A binder at this site faced a mixed chemical problem: aromatic and aliphatic side chains on strands had to be covered while the polar and acidic groups of nearby loops kept their hydrogen-bond partners. The target was a DUF2007 domain-containing protein from a Flavobacteriales bacterium, and the binder was an antibody Fv. Every structure and binding verdict here came from computation, and none from measurement.

Target: MNANWAIVYFSTSLHKITLVKSLLEGSEIDAIILNKQNSVYPSLNFEVNIELFVHSDNVIKAKHLIKKNQL

Starting design: VH: EVQLVESGGGVVQPGGSLRLSCAVSGFTVSSASMHWVRQAPGKGLDWVSLISANGGKTYYADSVKGRFTISRDSSKNSLYLQMNSLRTEDTALYYCAKDLGLKSGSKSGAIAIWGQGTMVTVSS VL: DIQMTQSPSSLSASVGDRVTITCRASQSIYAFLNWYQQKPGKAPKLLIYVADRLQSGVPSRFSGSGSGTDFTLTISSLQPEDFATYYCQQSYSNKSTFGPGTKVDIK

Structure prediction before any mutation:
Amino acid sequence: MNANWAIVYFSTSLHKITLVKSLLEGSEIDAIILNKQNSVYPSLNFEVNIELFVHSDNVIKAKHLIKKNQL
Amino acid sequence: EVQLVESGGGVVQPGGSLRLSCAVSGFTVSSASMHWVRQAPGKGLDWVSLISANGGKTYYADSVKGRFTISRDSSKNSLYLQMNSLRTEDTALYYCAKDLGLKSGSKSGAIAIWGQGTMVTVSS
Amino acid sequence: DIQMTQSPSSLSASVGDRVTITCRASQSIYAFLNWYQQKPGKAPKLLIYVADRLQSGVPSRFSGSGSGTDFTLTISSLQPEDFATYYCQQSYSNKSTFGPGTKVDIK
Repeated sequence: MNANWAIVYFSTSLHKITLVKSLLEGSEIDAIILNKQNSVYPSLNFEVNIELFVHSDNVIKAKHLIKKNQL
Repeated sequence: EVQLVESGGGVVQPGGSLRLSCAVSGFTVSSASMHWVRQAPGKGLDWVSLISANGGKTYYADSVKGRFTISRDSSKNSLYLQMNSLRTEDTALYYCAKDLGLKSGSKSGAIAIWGQGTMVTVSS
Repeated sequence: DIQMTQSPSSLSASVGDRVTITCRASQSIYAFLNWYQQKPGKAPKLLIYVADRLQSGVPSRFSGSGSGTDFTLTISSLQPEDFATYYCQQSYSNKSTFGPGTKVDIK
């Protein structure tokens, strides 16, 4: 099955995810955050990654920008 | 104003062929990803096909793959669905639809603007 | 293919009711789920995309939630113009699929 979306970044830190999303969207790459973390019971978030998706057409460019900015 | 106007529906026997057209106005047909979606009378929505803005890549539901061909013609600003080897289960109202789109120009997969449909009836 | 189911298949409700419709995918589609409204004799109308983003021009009483396999459309206070059939659609895969629909009728 060919997916229309791919993960290009993950972190347990919402701050890092938000920074990377802003970087990508500054280059006109749409980025979607999937945050499974529990804001009511933060202790349940041990090693729960927040995932950042881009459209499959933009994976290479997105990963290049992330690497270029040492993230 | 964006408009999508389908035509080319009709009654055809099983095994026959039909070509649906969608006249596009308000945008250039090649600048957007475009869908065909069908709905049998009294039934739900059934996704048929997509042609992407970037690269003109085509995708099909398994039920129509090999029998249907989506295409576009920028000179006529139109989208087409060539339907071959038609079956009774292909009977439906066929919608032409515009993908919501992404800032990058890639397809979203969400279907933002729909035509009113053209009816295809496949009957012995 | 990713199969989509919806619950309930139909419901009756009164104006002012809070209405909840659920959609389930046969595998994770992450957040890539869209909702549509269709009235008899009319083309569908996009309500919500990417699980919880409201399309332009759609009243704020509509909201979406969920991720993974389970998704919900909520109408916070049902209005007369909301009696329609509602469809979910996954757009995670290049081969998109719709749910079977939920009909919302006047009680």

H: and L: mark the binder's heavy and light chains, each numbered sequentially, and unprefixed residues belong to the target. Each variant was compared with the working design, the best so far.

## Variant 1

When introduced together, H:Asn54Thr, L:Phe32Glu and L:Tyr92Leu greatly impaired predicted binding. L:Phe32 had lain against Trp5, Ile32 and Phe53, and L:Tyr92 against Ala3 and Trp5, while H:Asn54 had no steady contact. No reliable pose emerged, plausibly because two rings were lost and a charge faced a hydrophobic patch.

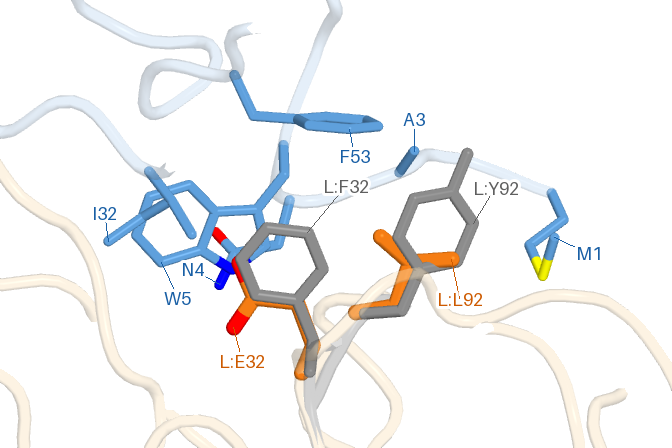
L:Phe32Glu and L:Tyr92Leu, laid onto the earlier pose near Trp5, Ile32 and Phe53, with old side chains gray, new ones orange and target residues blue. Throughout, dashed lines are the polar contacts of just the one model drawn; some don't hold up in repeat predictions, and the text doesn't count them.

## Variant 2

The binder was changed by H:Asn54Gln, L:Gln27Thr and L:Tyr92Asp, and a large predicted impairment followed. Again the complex could not be modelled confidently. L:Gln27 had only grazed Met1, so the likelier cause was a carboxylate replacing the ring beside Trp5.

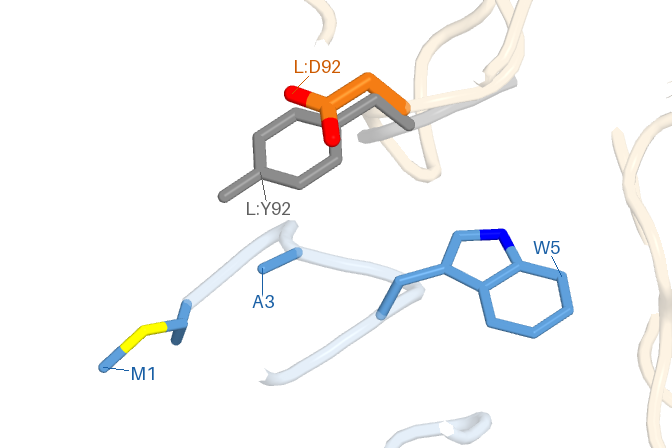
L:Tyr92Asp near Met1, Ala3 and Trp5.

## Variant 3

Versus the working design, the variant with H:Ser106Thr, H:Lys107Ser and L:Tyr92Phe was predicted to be the stronger binder. H:Thr106 kept serine's contact with His55 and added packing and hydrogen bonds to Asp30. L:Phe92 preserved tyrosine's packing and backbone bond to Asn4, suggesting that the hydroxyl was dispensable. H:Ser107 lost lysine's backbone bond to His55, and H:Lys103 its salt bridge to Glu25. All three changes were carried forward, their separate contributions unknown.

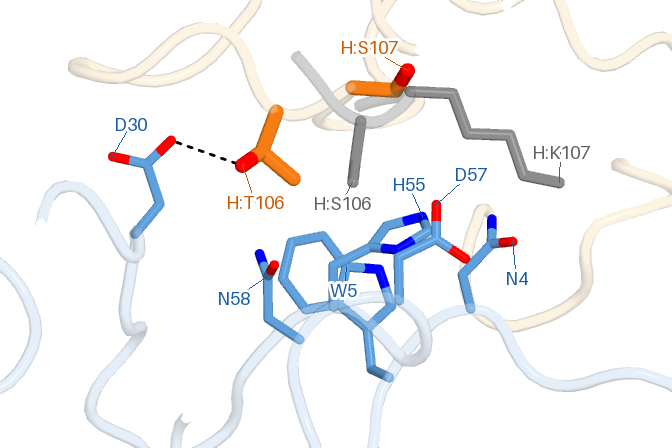
H:Ser106Thr and H:Lys107Ser near Trp5, Asp30 and His55.

## Variant 4

With H:Gly101Asn, predicted affinity improved over the working design, and the change was kept. Neither residue touched the target steadily, and neighboring H:Leu102 lost its packing on Trp5 and Ile32. The contacts did not explain the gain, although replacing glycine can restrict a loop's flexibility.

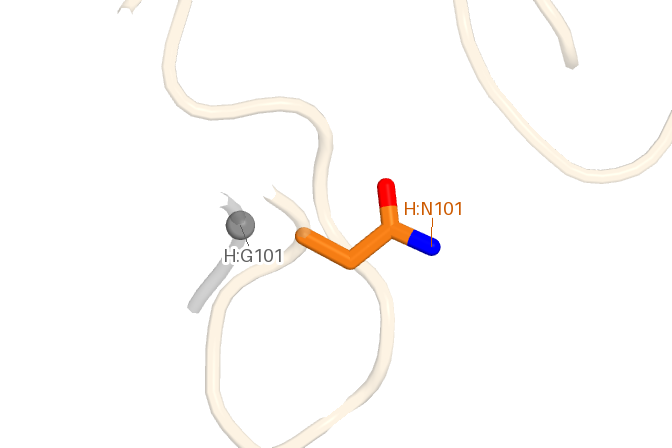
H:Gly101Asn, with no target residue close enough to draw.

## Variant 5

Introducing L:Phe32Trp impaired predicted binding. The indole covered Trp5, Ile32 and Phe53 as the phenyl ring had, but L:Ser91 lost its backbone hydrogen bond to Asn4. The extra bulk may have disturbed the adjacent loop.

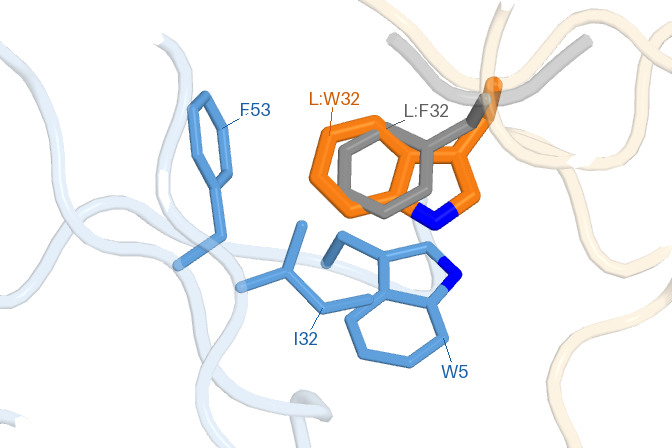
L:Phe32Trp with Trp5, Ile32 and Phe53.

## Variant 6

The changes H:Ser104Ala and L:Phe92His brought a predicted impairment. H:Ala104 retained serine's packing on Glu28 and backbone bond to Asp30. L:His92 still reached Ala3 and Asn4 but no longer packed on Trp5, although H:Leu102 regained that contact. The smaller, more polar ring seemed the likelier liability.

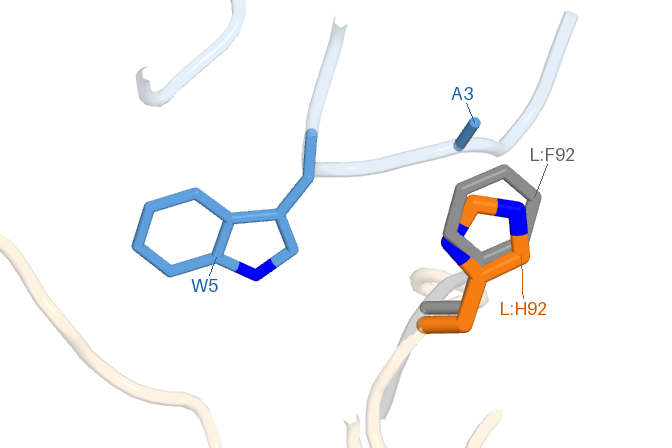
L:Phe92His beside Ala3 and Trp5.

## Variant 7

The variant with H:Thr106Asn, L:Ala31Ile and L:Phe92Trp was predicted to bind about as well as the working design. L:Ile31 packed against Leu34, which alanine had only brushed, and L:Trp92 extended the ring's reach to Phe53. H:Asn106 still bonded to Asp30 and added Asn58, but gave up packing on Trp5 and His55. Gains and losses may have cancelled, and nothing was adopted.

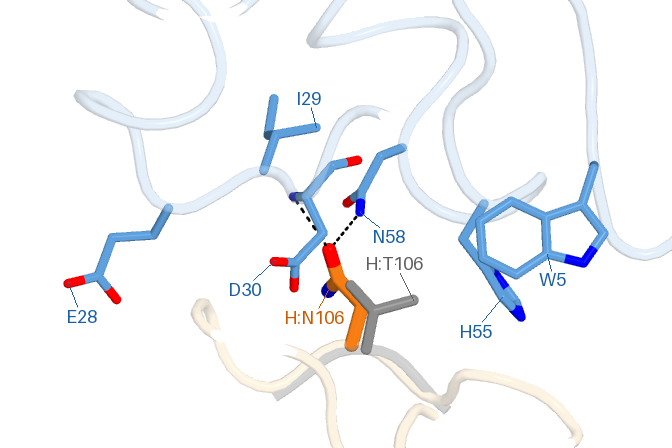
H:Thr106Asn among Trp5, Asp30, His55 and Asn58.

## Variant 8

With H:Leu102Phe, H:Ser104Thr and L:Asn94Ile, predicted affinity fell far below that of the working design. H:Phe102 added packing on Trp5 and Ile32, and H:Thr104 still bonded to Asp30, but the backbone bonds to Asp30 from H:103, H:104 and H:106 disappeared. L:Ile94 lacked asparagine's side-chain bond to Asn2, and H:Lys57 lost its salt bridge to Asp57. Added hydrophobic contact apparently could not repay these polar losses.

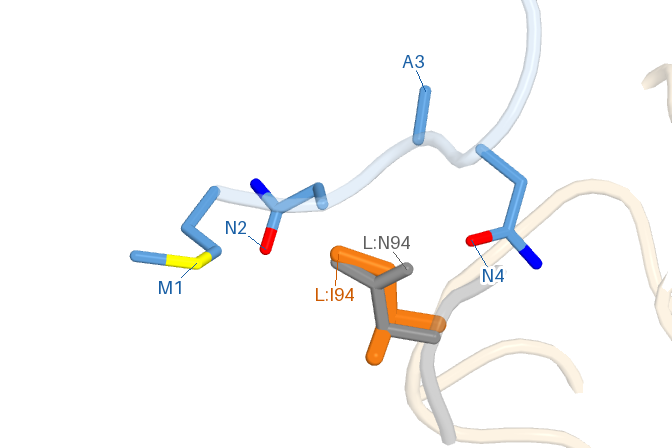
L:Asn94Ile beside Met1, Asn2, Ala3 and Asn4.

## Variant 9

Introduced together, H:Ser104Gly, L:Phe32Lys and L:Phe92Leu severely impaired predicted binding. No trustworthy pose remained. Both rings against Trp5 had been removed, and a positive charge at L:32 seemed no more suitable than the earlier negative one.

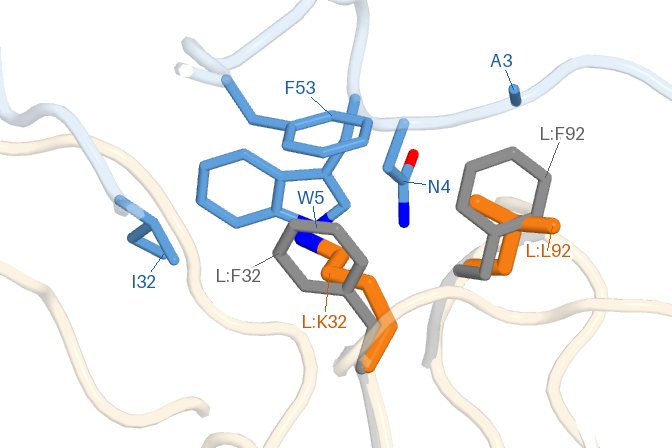
L:Phe32Lys and L:Phe92Leu, laid onto the earlier pose near Trp5, Ile32 and Phe53.

## Variant 10

The binder received H:Ser104Gly and L:Phe32Pro, and a large predicted impairment followed. Its placement was again uncertain. Proline probably could not span the patch that phenylalanine had covered, and glycine may have loosened the loop at Asp30.

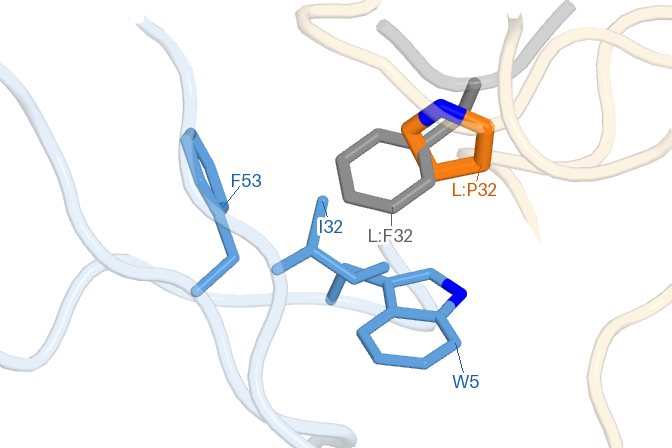
L:Phe32Pro near Trp5, Ile32 and Phe53.

## Variant 11

The variant with H:Ser104Thr, L:Tyr30Arg and L:Ala31Tyr was predicted to be a far weaker binder. L:Tyr30 had rested on Leu34 and Phe53, with L:Ala31 just reaching Leu34. Charge and added bulk beside this nonpolar surface could both have hurt, but without a dependable pose neither could be separated from the change near Asp30.

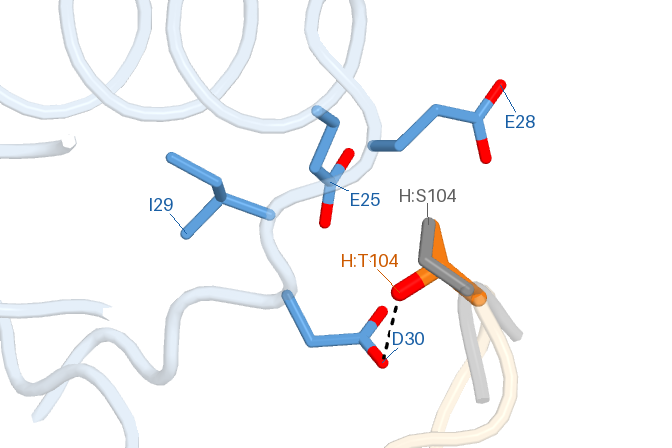
H:Ser104Thr near Glu28, Ile29 and Asp30.

## Variant 12

With L:Ala31Pro and L:Lys95Pro, predicted affinity improved over the working design. L:Pro31 turned alanine's glancing contact with Leu34 into packing, while L:95 had no steady contact before or after. L:Asn94 shifted its side-chain hydrogen bond from Asn2 to Asn4, and L:Ser93 lost its backbone bond to Asn4. Better packing or stiffer loops might explain the gain, and both prolines were kept.

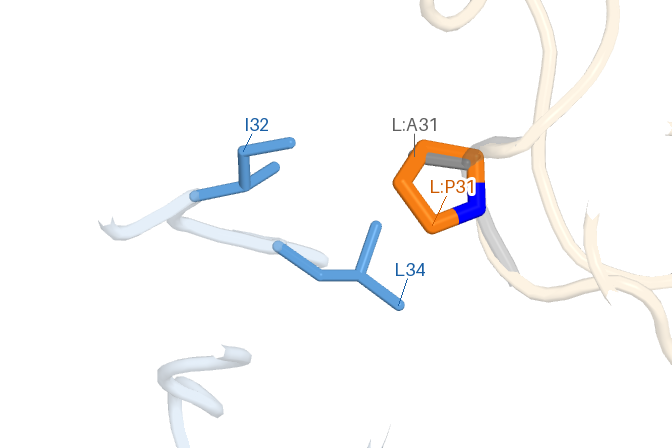
L:Ala31Pro beside Ile32 and Leu34.

## Variant 13

Introduced alone, L:Phe92His greatly impaired predicted binding. The backbone bond to Asn4 survived, but packing on Ala3 and Trp5 vanished, and L:Tyr30 came away from Phe53. This supported the suspicion from variant 6 that histidine was too small or polar here, although that variant had suffered less.

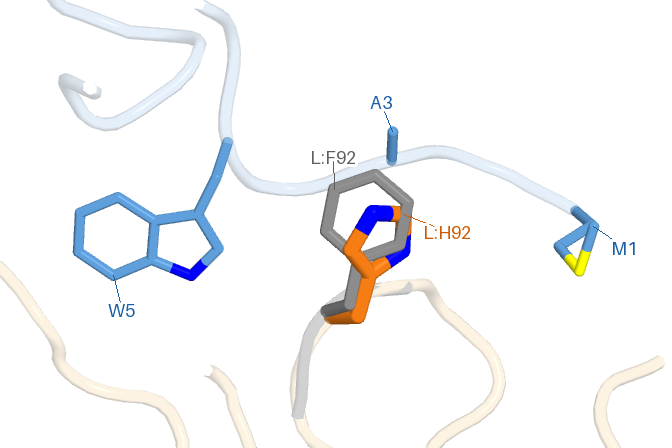
L:Phe92His near Met1, Ala3 and Trp5.

## Variant 14

The changes L:Phe32Arg and L:Asn94His led to a large predicted impairment. No convincing pose was found. Arginine can stack on aromatic rings, yet it apparently made a poor substitute for phenylalanine, though replacing the amide bonded to Asn4 may also have mattered.

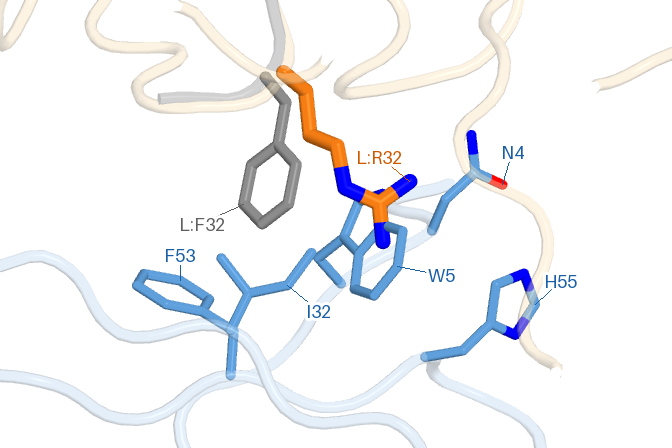
L:Phe32Arg, laid onto the earlier pose near Trp5, Ile32 and Phe53.

## Variant 15

Versus the working design, the variant with H:Tyr59Leu, H:Lys103Tyr and L:Tyr30Val was predicted to be the weaker binder. L:Val30 kept Leu34 but fell short of Phe53, H:Leu59 lost tyrosine's packing on Asn2, and H:Tyr103 merely grazed Asp30 where lysine had made a backbone bond. H:Thr106 also left Trp5. Any of these losses could have contributed.

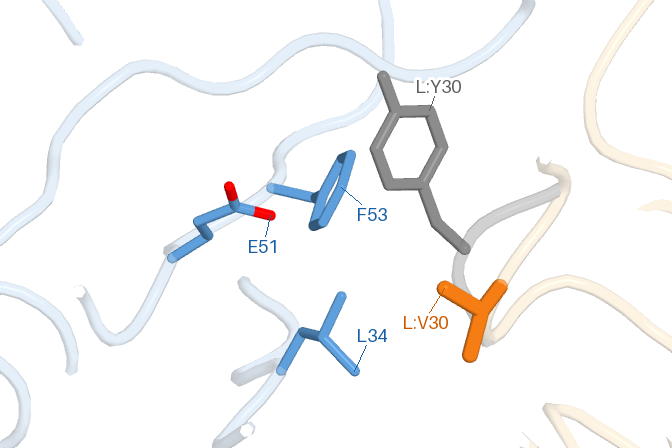
L:Tyr30Val near Leu34, Glu51 and Phe53.

## Variant 16

With H:Thr106Arg and L:Phe92Trp, predicted affinity dropped below that of the working design. H:Arg106 formed a salt bridge with Asp57 and a hydrogen bond to Asn58, but abandoned threonine's contacts with Trp5, Asp30 and His55. L:Trp92 again reached Phe53. Since variant 7 had accommodated that tryptophan, arginine was the likelier cause.

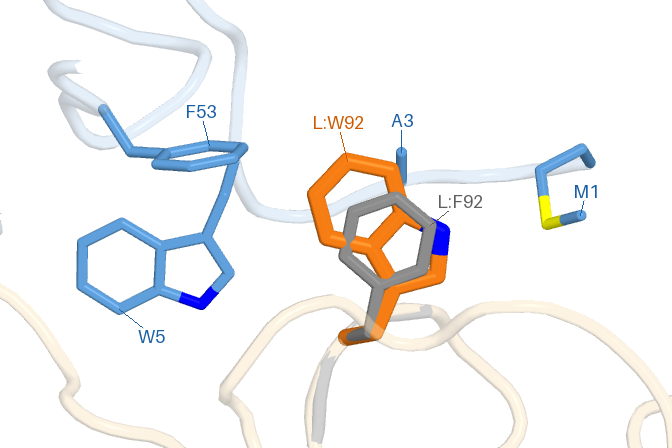
L:Phe92Trp near Ala3, Trp5 and Phe53.

## The final design

Variant 12 was the best overall, with a confidently modelled interface and far better predicted binding than the start. It carried H:Gly101Asn, H:Ser106Thr, H:Lys107Ser, L:Ala31Pro, L:Tyr92Phe and L:Lys95Pro.

Final design: VH: EVQLVESGGGVVQPGGSLRLSCAVSGFTVSSASMHWVRQAPGKGLDWVSLISANGGKTYYADSVKGRFTISRDSSKNSLYLQMNSLRTEDTALYYCAKDLNLKSGTSSGAIAIWGQGTMVTVSS VL: DIQMTQSPSSLSASVGDRVTITCRASQSIYPFLNWYQQKPGKAPKLLIYVADRLQSGVPSRFSGSGSGTDFTLTISSLQPEDFATYYCQQSFSNPSTFGPGTKVDIK

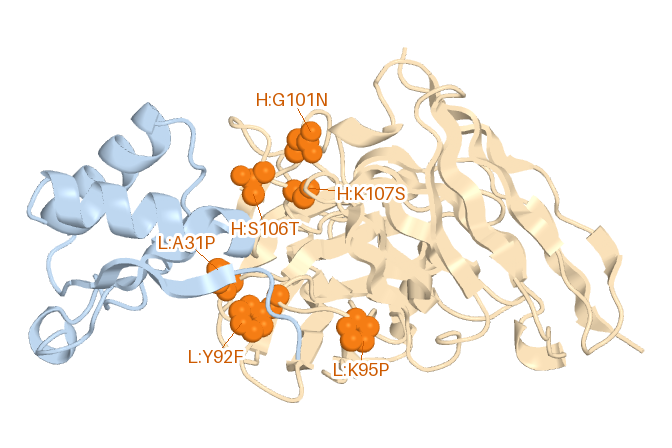
The final complex, with the target pale blue, the binder pale orange and side chains that differ from the start as orange spheres.

The predictions favored aromatic cover for the strand surface: phenylalanine at L:32 against Trp5, Ile32 and Phe53, phenylalanine at L:92 against Ala3 and Trp5, and tyrosine at L:30 across Leu34 and Phe53. Single changes argued against tryptophan at L:32 and histidine at L:92. Every variant with a charge at one of these three positions, or leucine at L:92, lost its pose, though always alongside other changes.

Around that core, the predictions favored preserved hydrogen bonding. Asp30 was held by the backbones of H:Lys103, H:Ser104 and H:Thr106, with a compact polar side chain at H:106 apparently preferable to arginine. L:Asn94 and its neighbors bonded to Asn2 and Asn4, while H:Asn54 and H:Lys57 met Asp57. Asparagine at H:101 and the paired prolines at L:31 and L:95 were also favored, perhaps through loop shape. Overall, the models favored keeping the rings in place and avoiding added bulk that came at the cost of backbone hydrogen bonds.